# Fitting a nanobody to an ArsR family regulator

An arginine projects from a strand of the target, an ArsR family transcriptional regulator from bacteria, offering a binder both a positive charge and a long side chain to pack against. Hydrophobic and aromatic residues lie nearby, and a neighboring helix adds an aspartate and another arginine.

Target sequence: MFAAMGTESRLRIMQRLLASHPQGLVVGEIQAALGLSGSNLSHHLDKLRIEGLVRVEREGTFLRYRANAAALQQLLAFLYAECCSRSTAVNPRAILKLNK

Starting nanobody: QVQLQESGGGLVQAGGSLRLSCTTSGFTDSIDLVSWFRQAPGEEREFVGEIFYNGSGTRYADSVKGRFTISRDNAKNTFYLQMNSLKTEDTAVYYCARGYEDTRGYGPIQYDPWGQGTQVTVSS

Computed backbone of the complex, before any changes:
Amino acid sequence: MFAAMGTESRLRIMQRLLASHPQGLVVGEIQAALGLSGSNLSHHLDKLRIEGLVRVEREGTFLRYRANAAALQQLLAFLYAECCSRSTAVNPRAILKLNK
Amino acid sequence: QVQLQESGGGLVQAGGSLRLSCTTSGFTDSIDLVSWFRQAPGEEREFVGEIFYNGSGTRYADSVKGRFTISRDNAKNTFYLQMNSLKTEDTAVYYCARGYEDTRGYGPIQYDPWGQGTQVTVSS
Repeated sequence: MFAAMGTESRLRIMQRLLASHPQGLVVGEIQAALGLSGSNLSHHLDKLRIEGLVRVEREGTFLRYRANAAALQQLLAFLYAECCSRSTAVNPRAILKLNK
Repeated sequence: QVQLQESGGGLVQAGGSLRLSCTTSGFTDSIDLVSWFRQAPGEEREFVGEIFYNGSGTRYADSVKGRFTISRDNAKNTFYLQMNSLKTEDTAVYYCARGYEDTRGYGPIQYDPWGQGTQVTVSS
């Protein structure tokens, strides 16, 4: 999961998919939002899917991409346990305020 | 450069079984689809079922659901259509095709290329 989140493009894709949860997005919507080429976007979506952060389903004439909220929740819980099990320096409410 | 080739067609009695193969080369995207279609004489091509190239996510037409199964042989880049409880109305030329997202057109699935087809004949 961390390796799949290791590029800015992949983080931006996850942000857009989370914002659209539970509906998800088709590839053209992601391309329009982020300005990525089709091949570049497909590469990033493949990495995110392989790591279990994104699911894909056939819907009508399209493939629809959704954030795997359960997998992301597990990742966040892991980070919280590692960063915050020894101190209270990281506050989830403070993190949310940083996103404005 | 993507290529698909069907094999395994033939004559089979109603109620029988047959397994078709689709041998693939040149696929680069794990979420491309390997899709099976069939065409009886004078009819349009009819969707049968599909699987993602990575082996996940099968989907079937209602007319074959429960009788047909699609699978992937990880070792050989070969996909199978297992057809059980065959009926005379299953008689057709069967094709496999690559399905892909057309990123020029907001990502609808397009089918290209197609295999050459293999004849399945179900006798009563």

All structures and binding outcomes described here are computed, not measured. Residues are numbered sequentially along each chain, without an antibody numbering scheme. Every substitution is made in the nanobody, and each design is compared with the template, the best design so far.

## Contacts of CDR3 and its neighboring loops

The first design makes the substitution Y106D in CDR3, where Tyr106 rests against target Gly28. It ranks lower than the starting template. The variant has no reliable binding pose, but a short, charged aspartate is plausibly a poor replacement for a ring lying over the backbone that a glycine leaves exposed.

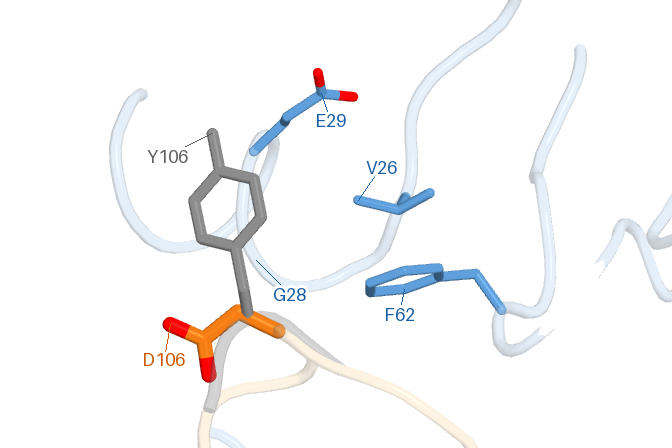
Y106D is laid onto the template's pose, with the old side chain in gray, the new one in orange, and target Val26, Gly28, Glu29 and Phe62 in blue. Dashes in these pictures mark polar contacts in a single prediction; only those that persist from model to model count as bonds in the text.

In N54E/G107R/P108V, Asn54 of CDR2 starts out grazing target Arg49. In CDR3, Gly107 skims target Val27, Thr61 and Phe62, and Pro108 sits against that same phenylalanine. The combination is predicted to destabilize the complex, and its geometry is uncertain. Replacing both a glycine and a proline may reshape CDR3, although no single substitution can be blamed.

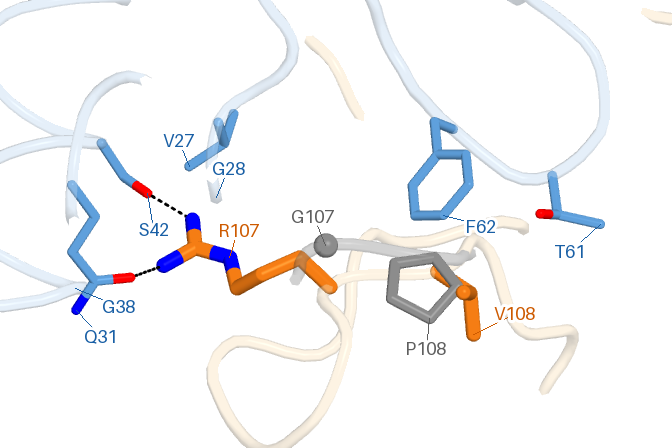
G107R and P108V are shown with target residues including Val27, Thr61 and Phe62.

I31A shortens a CDR1 side chain that lies against target Arg49 and Tyr65. This design ranks lower and cannot be placed confidently on the target. In this setting, alanine probably gives up packing that nothing else replaces.

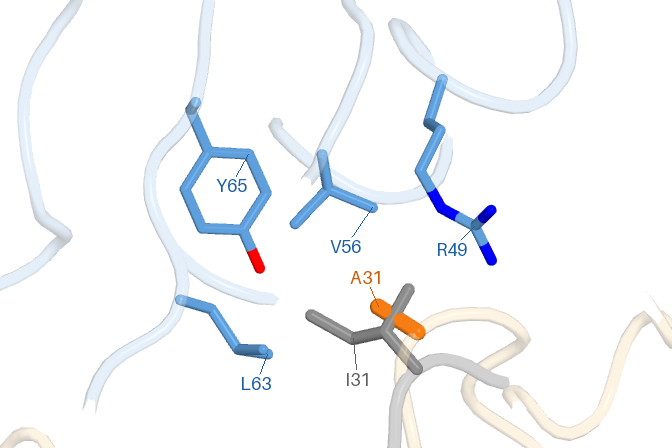
I31A is shown beside target Arg49, Val56, Leu63 and Tyr65.

## Around target Arg58

Tyr111 of CDR3 forms a hydrogen bond with target Arg58, the strand arginine, and Y111W exchanges it for a larger aromatic residue. The substitution is predicted to destabilize the complex. With no dependable pose, the cause could be either the missing hydroxyl or the bulk of the indole.

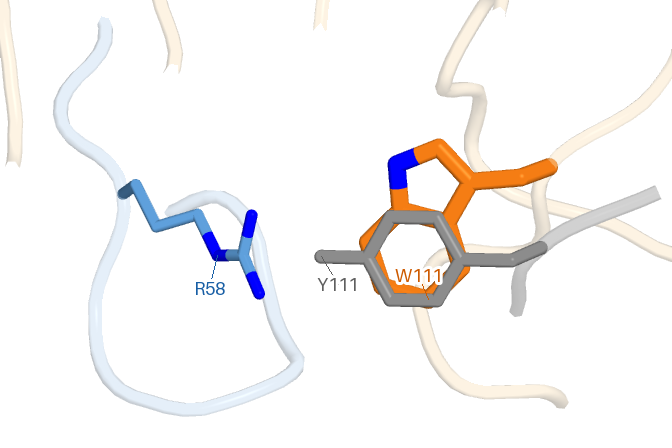
Y111W is shown next to target Arg58.

E50W/R59Y changes two CDR2 neighbors of target Arg58: Glu50 forms a salt bridge with it, while Arg59 packs against it despite their like charges. The pair ranks lower, so the starting nanobody remains the template. The new contacts are uncertain, but losing the salt bridge may cost more than relieving the repulsion returns.

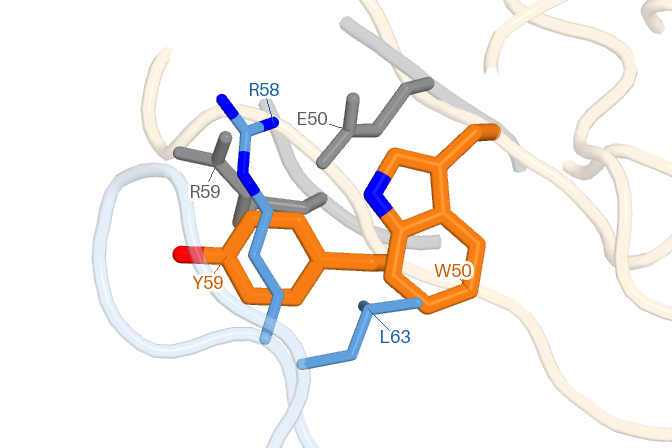
E50W and R59Y are shown with target Arg58 and Leu63.

## The helix bearing target Asp46 and Arg49

The next design is D29T/I31A/P108S. In CDR1, Asp29 has no persistent partner and Ile31 touches target Arg49 and Tyr65, while Pro108 in CDR3 meets target Phe62. This combination is predicted to stabilize the complex greatly, and it becomes the template.

Thr29 now packs against target Asp46, Ala31 makes only glancing contacts, and Ser108 stays on target Phe62. Unchanged nanobody residues gain too: the Ser30 backbone forms hydrogen bonds with target Asp46 and Arg49, and Phe52 reaches that arginine. Removing a negative charge near the target aspartate may let CDR1 settle against the helix. Because I31A alone ranks lower, its companions apparently either outweigh its cost or change its effect.

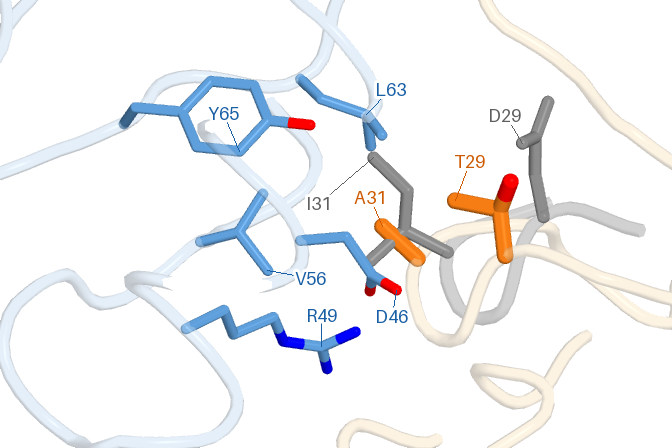
D29T and I31A are shown with target Asp46, Arg49, Val56, Leu63 and Tyr65.

T29F/F52L/Y106F alters all three loops. Thr29 contacts target Asp46, and Phe52 covers target Arg49, Val56 and Leu63. Tyr106 lies across target Val26, Gly28, Glu29 and Phe62, with a backbone hydrogen bond to the glycine. The design ranks far lower. Phe106 keeps the tyrosine's contacts and Phe29 touches target Ser42 and Asp46, but Leu52 retains only target Val56, and nanobody Ser56 loses a hydrogen bond to target Arg49. The thinner CDR2 contact is a likely contributor, though it is not tested separately.

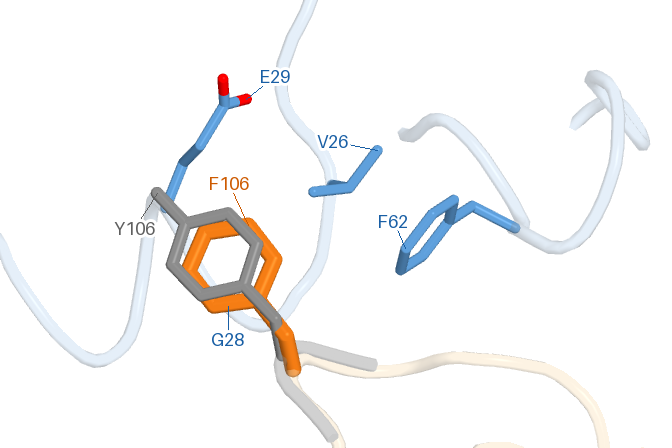
Y106F is shown against target Val26, Gly28, Glu29 and Phe62.

N54E/G105N replaces Asn54, which is hydrogen bonded to target Arg49, and Gly105, which brushes target Phe62. It ranks higher, and both substitutions pass into the template. Glu54 packs against the arginine and forms a salt bridge with it, while nanobody Ser56 loses its hydrogen bond there. Asn105 remains marginal, so the new charge pair is the likelier explanation.

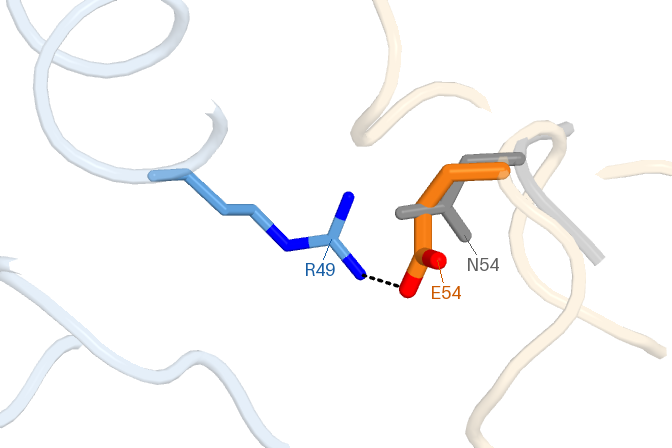
N54E is shown beside target Arg49.

## The strand surface and its borders

T103N/G107A/Y111K is confined to CDR3. Thr103 sits against target Val27 and Gly38, Gly107 skims target Val27, Thr61 and Phe62, and Tyr111 now only grazes target Arg58. The prediction is a strongly destabilized complex with no well-defined pose. Lysine may repel the arginine, and alanine may restrict a turn that needs glycine.

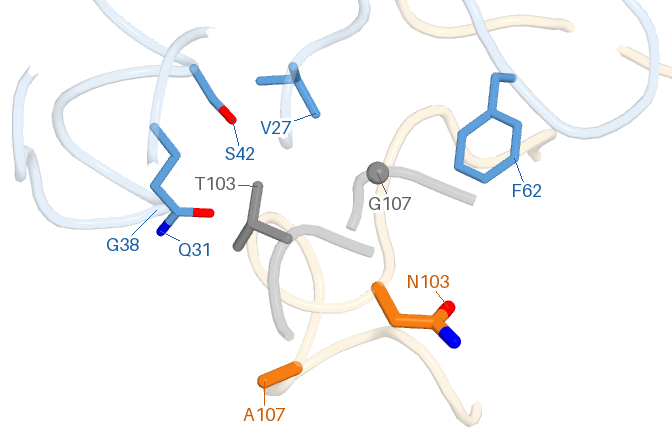
T103N and G107A are laid onto the template's pose near target Val27, Gln31, Gly38, Ser42 and Phe62.

F52W/Y106D/S108R replaces Phe52, now on target Val56 and Leu63, along with Tyr106 on the patch around target Gly28 and Ser108 on target Phe62. The result ranks lower. Trp52 adds contact with target Arg49 and Arg108 adds a hydrogen bond to target Thr61, but Asp106 loses the tyrosine's packing and backbone hydrogen bond. That loss may matter, although the added contacts need not be favorable themselves.

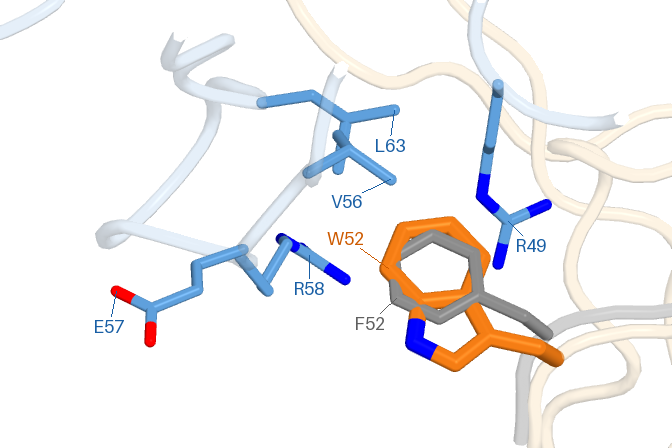
F52W is shown among target Arg49, Val56, Glu57, Arg58 and Leu63.

F52W on its own enlarges the ring that rests on target Val56 and Leu63. It is predicted to destabilize the complex. Tryptophan keeps both contacts, but its neighbors rearrange. Nanobody Thr29 trades packing for a hydrogen bond with target Asp46, and Ala31 gains packing and a backbone hydrogen bond there, while both Ala31 and Glu54 stop packing against target Arg49. The larger ring seems to shift the fit along the helix.

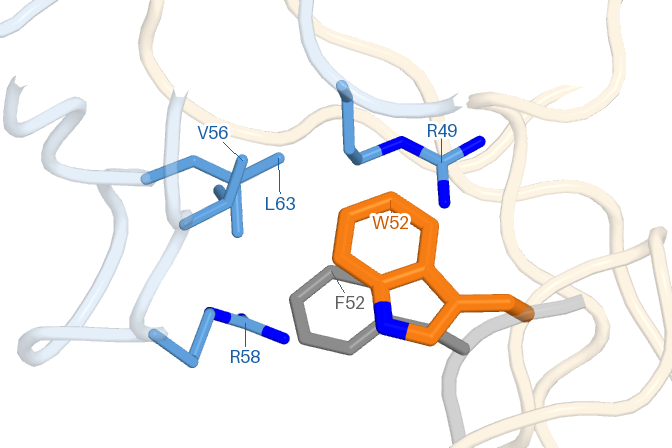
F52W is shown with target Arg49, Val56, Arg58 and Leu63.

In S30D/I109T, the original Ser30 bonds to target Asp46 and Arg49 through both backbone and side chain. Ile109 nestles among target Arg58, Thr61 and Leu63, pairing its backbone with that of the threonine. The design ranks far lower and yields no trustworthy pose. Asp30 would bring a negative charge toward target Asp46, and Thr109 would offer less hydrophobic surface, so either could be responsible.

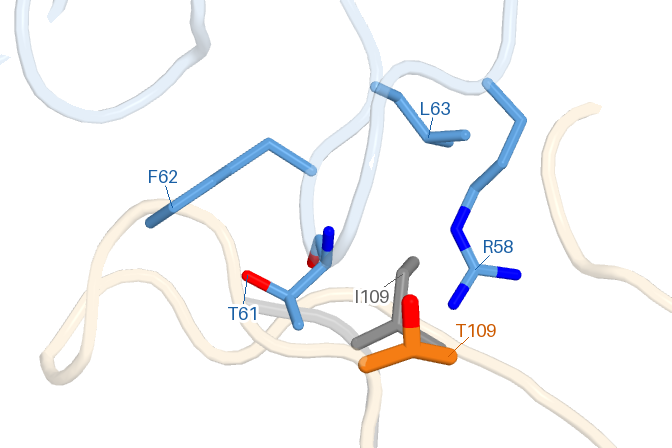
I109T is laid onto the template's pose beside target Arg58, Thr61, Phe62 and Leu63.

Y111I removes the ring of Tyr111, which lies at the fringe of target Arg58 in this template. The ranking is essentially unchanged, and the template is kept. Ile111 makes no lasting contact with the target, suggesting that the tyrosine contributes little here, even though not every replacement is tolerated.

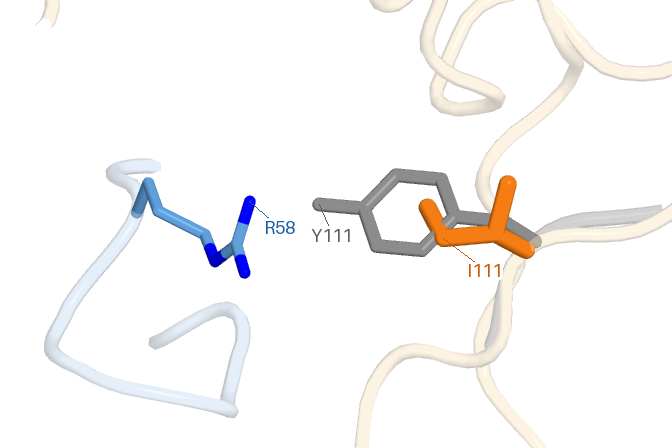
Y111I is shown near target Arg58.

E50W/F52Y changes the salt bridge partner of target Arg58 and the ring on target Val56 and Leu63. Together they are predicted to destabilize the complex severely. No clear pose emerges, but the design removes a charge pair and brings a hydroxyl toward a hydrophobic patch. Both designs containing E50W rank lower, although neither isolates it.

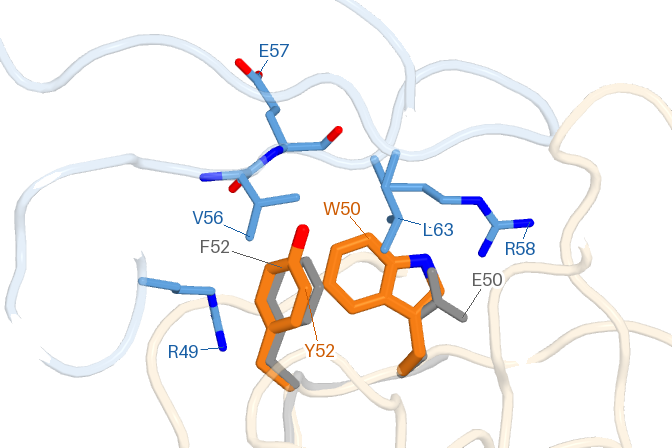
E50W and F52Y are laid onto the template's pose near target Arg49, Val56, Glu57, Arg58 and Leu63.

E101R/Y106R places two arginines in CDR3. Glu101 lies against target Val27, Leu63 and Tyr65 and is hydrogen bonded to that tyrosine, while Tyr106 covers the patch around target Gly28. This design falls far lower in rank, and its placement is unresolved. Arginine probably reproduces neither the hydrogen bond acceptor of glutamate nor the fit of an aromatic ring.

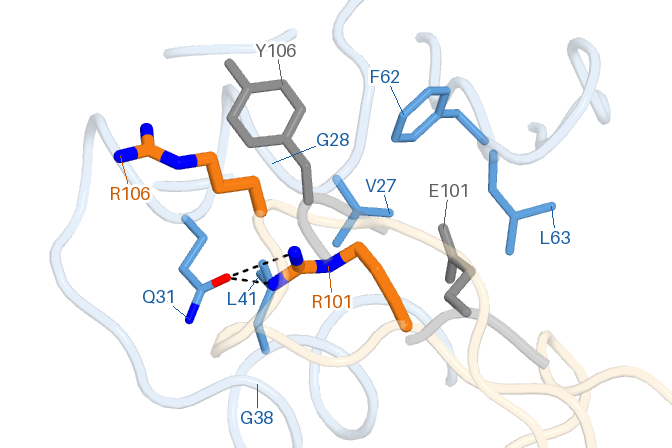
E101R and Y106R are shown with target residues including Val27, Gly28, Phe62 and Leu63.

## Across helix and strands

In A31W/E54Y/T103N, the outgoing Ala31 and Glu54 both touch target Arg49, the latter through a salt bridge, and Thr103 meets target Val27 and Gly38. A large destabilization is predicted. Trp31 reaches target Leu45, Arg49, Val56 and Tyr65, but Tyr54 and Asn103 make only faint contacts, and nanobody Thr29 no longer packs against target Asp46. The tryptophan's wider reach apparently fails to offset these losses and may cause some of them.

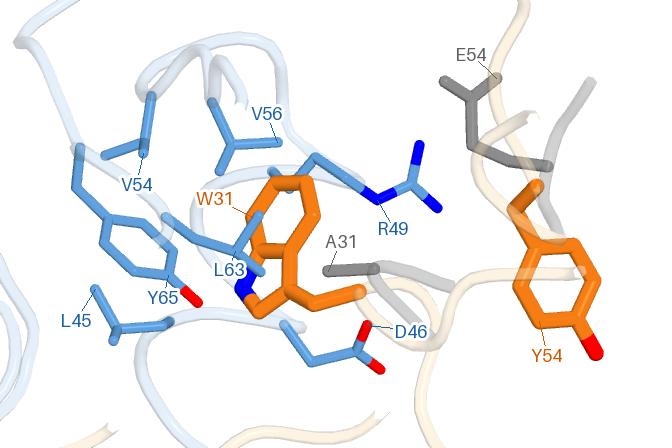
A31W and E54Y are shown with target residues including Leu45, Asp46, Arg49 and Tyr65.

S108V/I109Q changes adjacent CDR3 residues, Ser108 on target Phe62 and Ile109 among target Arg58, Thr61 and Leu63. It ranks far lower, with no credible pose. As in the design containing I109T, a polar residue replaces the isoleucine, which suggests a need for hydrophobic packing there without proving it.

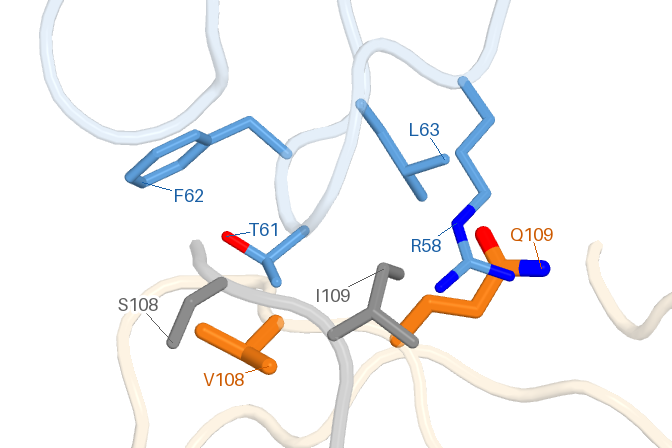
S108V and I109Q are shown against target Arg58, Thr61, Phe62 and Leu63.

S56I replaces a CDR2 serine that lightly touches target Arg49. The substitution is predicted to stabilize the complex and joins the template. Ile56 itself still only brushes the arginine, while nanobody Glu54 exchanges its salt bridge and packing there for a backbone hydrogen bond. These contacts do not readily explain the gain.

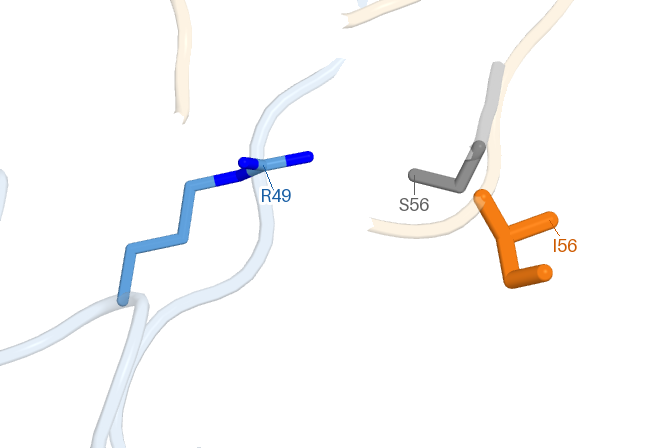
S56I is shown beside target Arg49.

## What the target wants from a binder

The best design overall carries D29T/I31A/N54E/S56I/G105N/P108S. It ranks far higher than the starting nanobody, and its interface is predicted with confidence.

Final sequence: QVQLQESGGGLVQAGGSLRLSCTTSGFTTSADLVSWFRQAPGEEREFVGEIFYEGIGTRYADSVKGRFTISRDNAKNTFYLQMNSLKTEDTAVYYCARGYEDTRNYGSIQYDPWGQGTQVTVSS

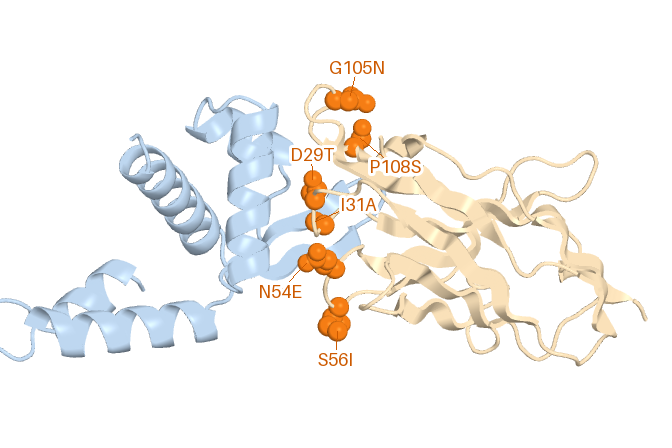
The final complex is shown with the target in pale blue, the nanobody in pale orange, and side chains that differ from the start as orange spheres.

Against target Asp46 and Arg49, the predictions favor a compact, uncharged stretch of CDR1: Thr29, a hydrogen-bonding Ser30, and Ala31, which is supported only in combination. In CDR2 they favor acidic Glu50 opposite target Arg58, and phenylalanine over tryptophan at position 52 on target Val56 and Leu63. Glu54 and Ile56 complete this nanobody loop, although the best design has no salt bridge from position 54.

In CDR3, the favored arrangement keeps Glu101 bonded to target Tyr65, Thr103 on target Gly38, an aromatic residue 106 over target Gly28, a flexible Gly107, a small residue 108 on target Phe62, and hydrophobic Ile109 against the strands. Nanobody position 111 is more forgiving, at least toward isoleucine.

The predictions argue against a charge at nanobody position 106 and, less directly, against polar residues at 109, acids at 29 or 30, tryptophan at 50 and extra positive charge in CDR3. Much of this evidence comes from combined substitutions, so it supports the overall pattern more firmly than any single choice.